Target, a thioesterase superfamily protein from Gammaproteobacteria: MMSDAAMSWEAVLKVCHEKGDFQPFIEKIPYARLLGIQVVRMGEEILFKLPAKESNIGNPTLPAIHGGVLGGFVEHAAIVHVMMLREHASFPRIIDLSIDYLSAGHFRDTYAECRILRLGRRIANVSVDAWQTSRARPIATARAHMLLE

Starting design, a helical minibinder of 92 residues: MTLREELFEFLKRLSEVARTGIETEEIIEQARRLGEKYPLEEVETMLAVLEAIFARQASRVSDPEELERVRRVHEAVEAEARKAIEAKEAAQ

Predicted structure:
Amino acid sequence: MMSDAAMSWEAVLKVCHEKGDFQPFIEKIPYARLLGIQVVRMGEEILFKLPAKESNIGNPTLPAIHGGVLGGFVEHAAIVHVMMLREHASFPRIIDLSIDYLSAGHFRDTYAECRILRLGRRIANVSVDAWQTSRARPIATARAHMLLE
Amino acid sequence: MTLREELFEFLKRLSEVARTGIETEEIIEQARRLGEKYPLEEVETMLAVLEAIFARQASRVSDPEELERVRRVHEAVEAEARKAIEAKEAAQ
Repeated sequence: MMSDAAMSWEAVLKVCHEKGDFQPFIEKIPYARLLGIQVVRMGEEILFKLPAKESNIGNPTLPAIHGGVLGGFVEHAAIVHVMMLREHASFPRIIDLSIDYLSAGHFRDTYAECRILRLGRRIANVSVDAWQTSRARPIATARAHMLLE
Repeated sequence: MTLREELFEFLKRLSEVARTGIETEEIIEQARRLGEKYPLEEVETMLAVLEAIFARQASRVSDPEELERVRRVHEAVEAEARKAIEAKEAAQ
């Protein structure tokens, strides 16, 4: 644990690219670690998973995931996906993030899939769909513009 | 062998079976076996991956007959994963 905290995110990311496992990189991002965000890589598909956690619930009556948590999830999915595609990179800075919250997120795992709309040296444009029980009925959709320099 | 390893080969076959409709019963049976073999969390993850694959494959198909084959095969495969999840949840 102390040795993990001592390594820079750049050093961790380099190892992740060498090994093909990006979970250690996600865990260097404090908010992503707090939420418990996971990378799911099966075949050529890359998905992100927000595990069901009580600390992520905003409305305990439903229960429903806090909207800020869901927003943070889709934002970090976009960032990490871009970093998985770039071997040498500055940490992305979100220029713009728009999110459509389509339905309440219940107390269950949430998945996200990113689509790279543009990936240049200085700017990335990424769309994100998040869903729980049906990919065809996302609970949120998002578009992110990132500065990569 | 892990689910990731088995799923890689399964997904390659699924895309071709879905496109053509050929060997549909075999791919459905394979999905059933995967759902039985792996624990709940892994089968839930498998279902999420299957849904993402369907969405991607369907978005690339313009022929209505091919799209219907893709939809039918994916729905049947996803149904096997859902049955497995329900059975495992009931056993908890």

The site is a patch of β-strands and adjoining loops. The target offers Val40, Met42, Leu47 and Tyr111 for hydrophobic packing, with charged residues such as Glu45, Lys49, Asp109 and Arg135 around them. Binder helix 3 lies across this surface, while helix 1 meets the target around Met42 and Gly43. All structures and outcomes here are computed, with each design judged by a score of its predicted interface and nothing measured at the bench.

The first design carries T45I, at a helix 3 threonine that rests against target Val40 and Met42. It is inferior to the start by the score. The binder has no reliable placement, so there are no new contacts to inspect. Isoleucine keeps the β-branch but adds bulk and lacks the hydroxyl, and either difference could matter. The start remains the baseline.

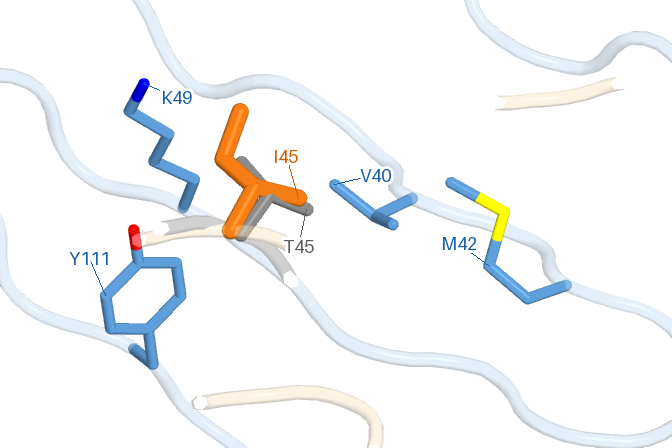
T45I beside target Val40, Met42, Lys49 and Tyr111, with the old side chain gray, the new one orange and target residues blue. These views use one predicted model apiece and draw its polar contacts as dashes; a bond that most other predictions lack is treated as absent in the text.

R4K/F8D changes helix 1, where Arg4 only grazes target Arg41 and Phe8 lies against target Gly43. The pair is predicted to be strongly advantageous and becomes the baseline. Lys4 now hydrogen-bonds to the backbone of target Arg41, and Asp8 to that of Gly43. Exposed backbone where a strand runs into a loop plausibly suits polar partners, although the two contributions cannot be separated.

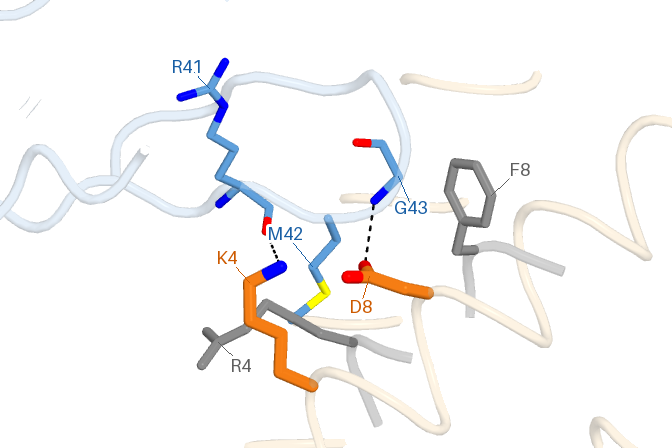
R4K/F8D with target Arg41, Met42 and Gly43.

T45G removes the side chain of binder Thr45, which in this baseline touches target Val40 and hydrogen-bonds to Lys49. The design is far inferior by the score, and its docking is uncertain. Since isoleucine also fared poorly, threonine's combination of a small packing surface and a hydroxyl probably matters. Glycine may also loosen the helix.

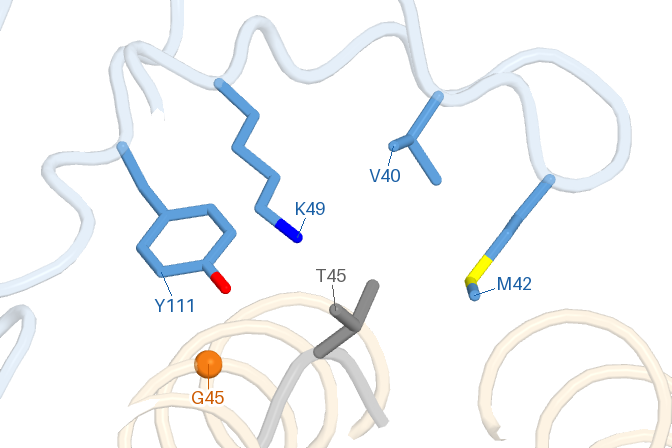
T45G with target Val40, Met42, Lys49 and Tyr111.

A18S/A48V alters two binder alanines: Ala18 in helix 1 has no consistent target contact, and Ala48 in helix 3 sits on target Tyr111. The combination is predicted to be damaging. Ser18 stays out of the interface and Val48 still meets Tyr111, but binder Glu41 loses its salt bridge to target Lys49, and Thr45 shifts from target Val40 to Met42. The larger valine may nudge helix 3 out of position, though an effect of serine on the fold cannot be excluded.

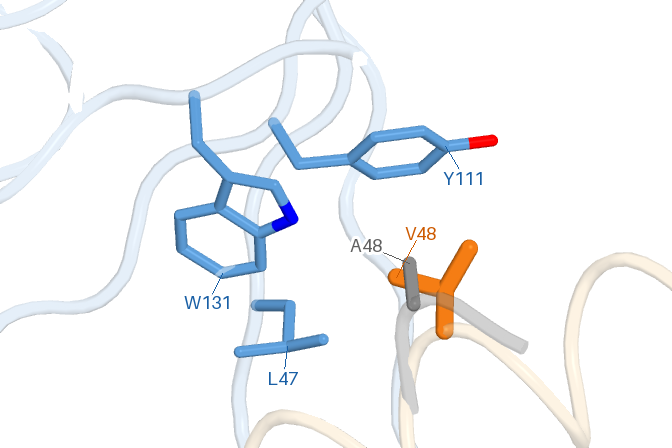
A48V with target Leu47, Tyr111 and Trp131.

E44V replaces a helix 3 glutamate lying close to another negative charge, target Asp109. It is far inferior by the score, and the prediction settles on no trustworthy complex. Removing a likely repulsion is evidently not enough. Perhaps β-branched valine fits badly here or weakens the helix, but there are no contacts to confirm either idea.

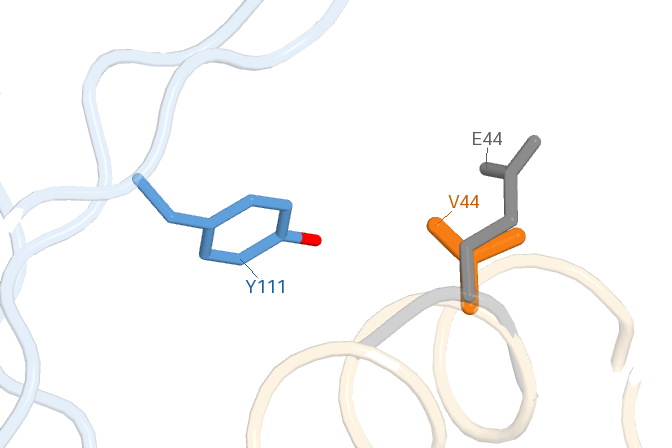
E44V with target Tyr111.

V49S puts a small polar residue in helix 3 where Val49 presses against target Met42 and Glu45. This is predicted to be severely damaging. No binding mode emerges with confidence. The likely cost is the loss of nonpolar cover for the methionine, together with a hydroxyl placed where it may lack a partner.

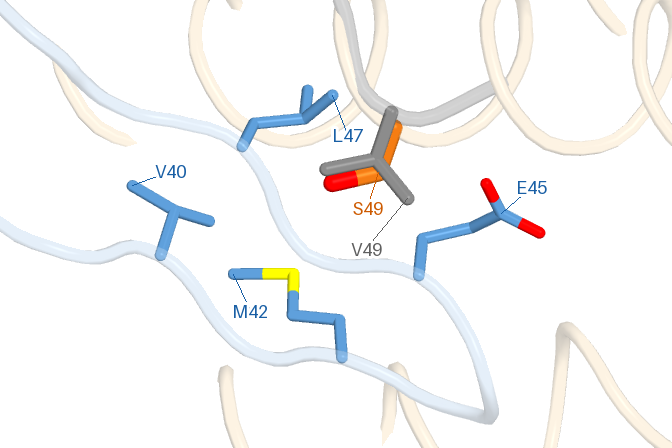
V49S laid onto the earlier design's pose, with target Val40, Met42, Glu45 and Leu47.

L7M/E44G changes binder Leu7, which contacts target Met42 from helix 1, and binder Glu44, the neighbour of target Asp109. The design is far superior by the score, and both mutations join R4K/F8D in the baseline. Met7 keeps the contact with target Met42, binder Leu3 now joins it there, and the Gly44 backbone hydrogen-bonds to target Tyr111. Valine also removed the charge, so any benefit from glycine probably involves letting the helix approach the tyrosine. The flexible methionine could equally contribute, as neither mutation is tested alone.

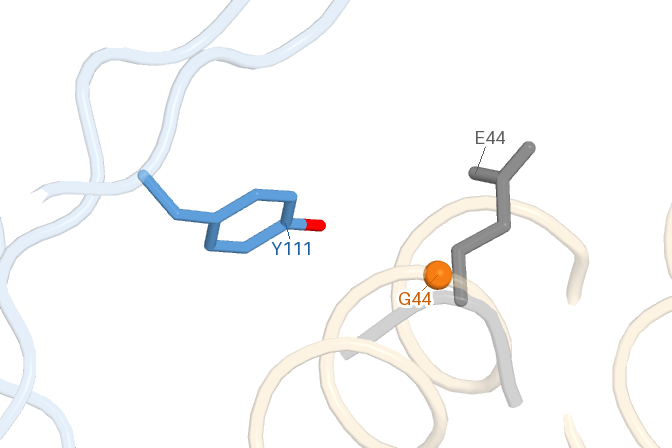
E44G with target Tyr111.

M7F/T45G puts a ring in place of Met7, against target Met42, and strips Thr45, which now touches target Val40 and hydrogen-bonds to Lys49, with a backbone hydrogen bond to Tyr111 as well. The pair is predicted to be very damaging, and the binder cannot be placed reliably. T45G was already costly alone and may account for this, so little can be concluded about phenylalanine.

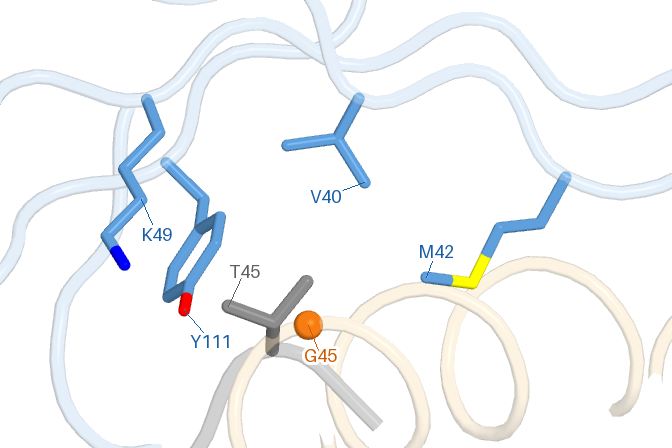
T45G among target Val40, Met42, Lys49 and Tyr111.

L47Q/A52F lies within helix 3, where binder Leu47 makes no lasting target contact and Ala52 nestles against target Glu45 and Leu47. It is far inferior by the score and yields no dependable complex. I suspect that phenylalanine is too large for the space alanine occupies, although glutamine might also disturb the binder's own packing.

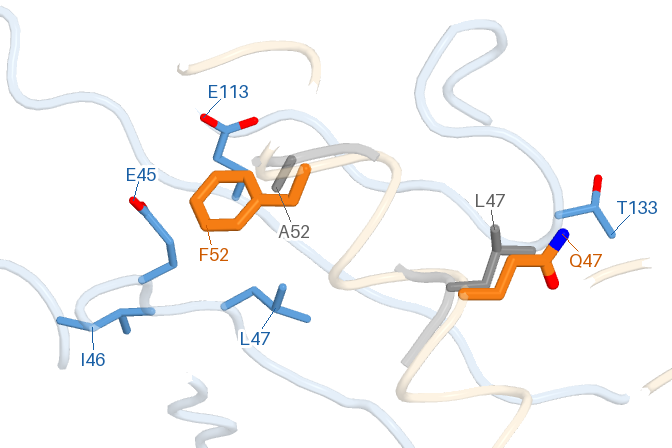
L47Q/A52F with target Glu45, Ile46, Leu47, Glu113 and Thr133.

R82Y is in helix 4, where Arg82 hydrogen-bonds to the backbone of target Thr133. The design is inferior to the baseline by the score. Tyr82 finds no stable partner on the target, which suggests that the rigid ring cannot reach the loop as arginine does. Losing that bond may be the cost in this background.

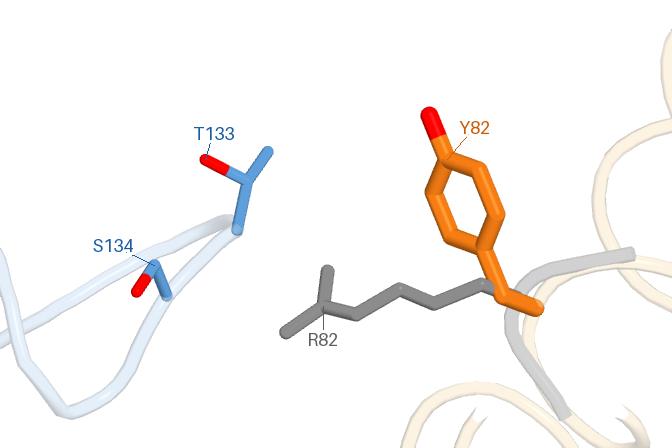
R82Y with target Thr133 and Ser134.

E51R reverses the charge of binder Glu51 in helix 3, which lies along target Ser134 and Arg135 and hydrogen-bonds to the Arg135 backbone. It is predicted to be highly damaging. Arg51 instead leans on target Trp131 and bonds to the Thr133 backbone. Elsewhere, binder Lys4 and Thr45 lose their backbone-mediated bonds to target Arg41 and Tyr111, and binder Arg56 trades a salt bridge with target Glu44 for one with Glu113. A carboxylate can accept a hydrogen bond from a backbone amide, which arginine cannot, and the change seems to unsettle the wider interface.

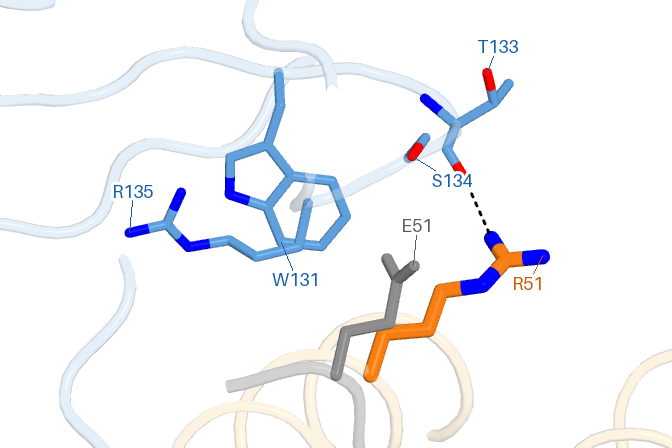
E51R with target Trp131, Thr133, Ser134 and Arg135.

A52L/R56Y enlarges binder Ala52, against target Glu45 and Leu47, and replaces Arg56, one turn along helix 3, which forms salt bridges with target Glu44 and Glu45. The result is far inferior by the score, with no well-defined bound arrangement. Crowding at position 52 would agree with the phenylalanine design, but losing the positive charge beside two glutamates is just as plausible a cause.

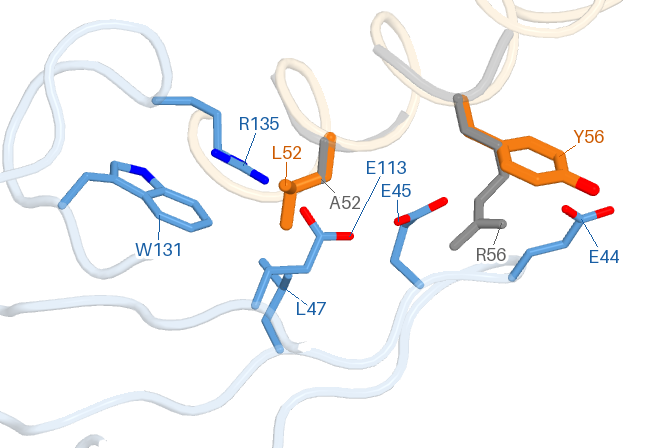
A52L/R56Y laid onto the earlier design's pose, with target Glu44, Glu45, Leu47, Glu113, Trp131 and Arg135.

I53A trims a helix 3 isoleucine that abuts target Glu45. It is predicted to be advantageous and is carried into the baseline. Ala53 still touches Glu45, while binder Arg56 now packs against that residue too and exchanges its salt bridge with target Glu44 for a hydrogen bond to the Glu44 backbone. Less hydrophobic bulk beside the acidic pair probably gives the arginine room to settle.

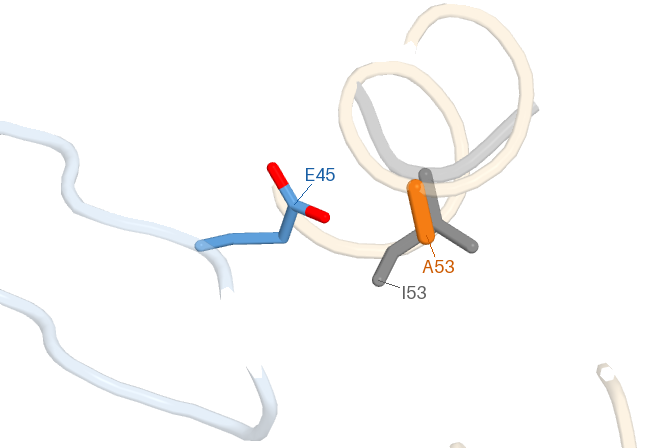
I53A with target Glu45.

E89Y replaces a helix 4 glutamate that forms a salt bridge with target Arg108. It is predicted to be tolerated, with essentially no change, and is not kept. Tyr89 only brushes the arginine, so the ion pair seems to contribute little, as is common when such pairs are exposed to solvent.

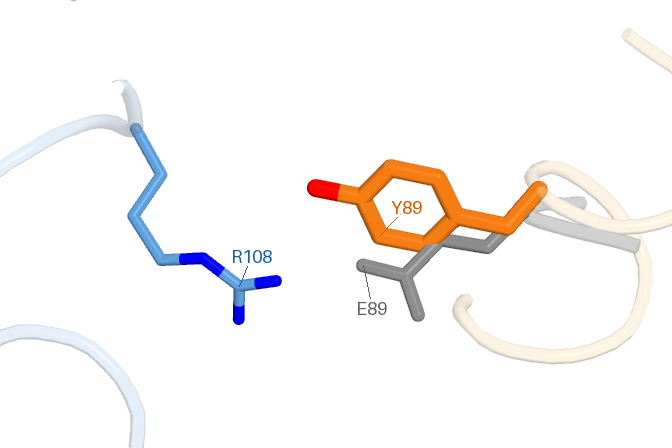
E89Y with target Arg108.

R82Y returns on the baseline containing Ala53, where Arg82 still bonds to the backbone of target Thr133. This time it is about level by the score, and the baseline stands. Tyr82 again makes no persistent target contact. The contacts do not explain why the same loss mattered earlier.

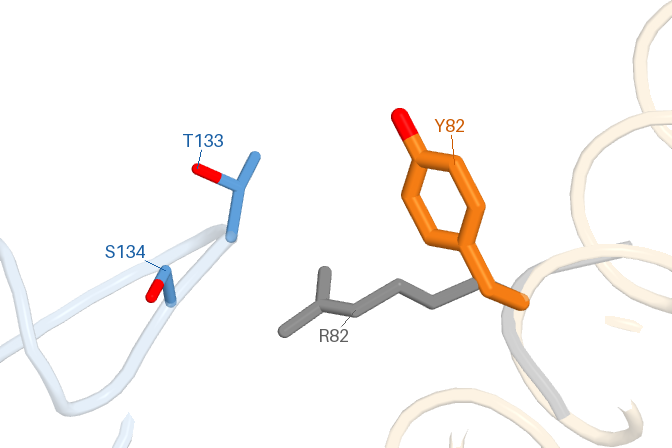
R82Y beside target Thr133 and Ser134.

The best design overall carries R4K/L7M/F8D/E44G/I53A, is far superior to the start by the score, and has a confidently predicted interface: MTLKEEMDEFLKRLSEVARTGIETEEIIEQARRLGEKYPLEEVGTMLAVLEAAFARQASRVSDPEELERVRRVHEAVEAEARKAIEAKEAAQ

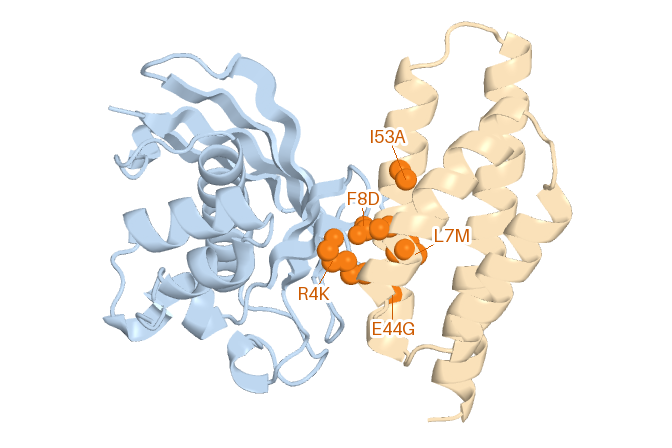
The whole final complex, with the target pale blue, the binder pale orange and side chains that differ from the start as orange spheres.

For this target, the predictions favor a helix 3 that presents mostly small side chains to the strands. Binder Gly44 and Ala48 lie by target Tyr111, and Ala52 and Ala53 by target Glu45. Position 45 is best as threonine, serving both target Val40 and Lys49, and position 49 as a nonpolar residue against target Met42. Beside these, the favored pattern has acidic Glu51 at the target's Arg135 loop and basic Arg56 at its Glu44 and Glu45. On helix 1, Leu3, Met7 and Leu11 gather around target Met42, while polar Lys4 and Asp8 engage the neighbouring target backbone. The helix 4 contacts appear less important.

The predictions argue against isoleucine or glycine at binder position 45, valine at 44, serine at 49 and charge reversal at 51. On the weaker evidence of paired mutations, they also disfavor extra bulk at 48 or 52 and loss of the arginine at 56.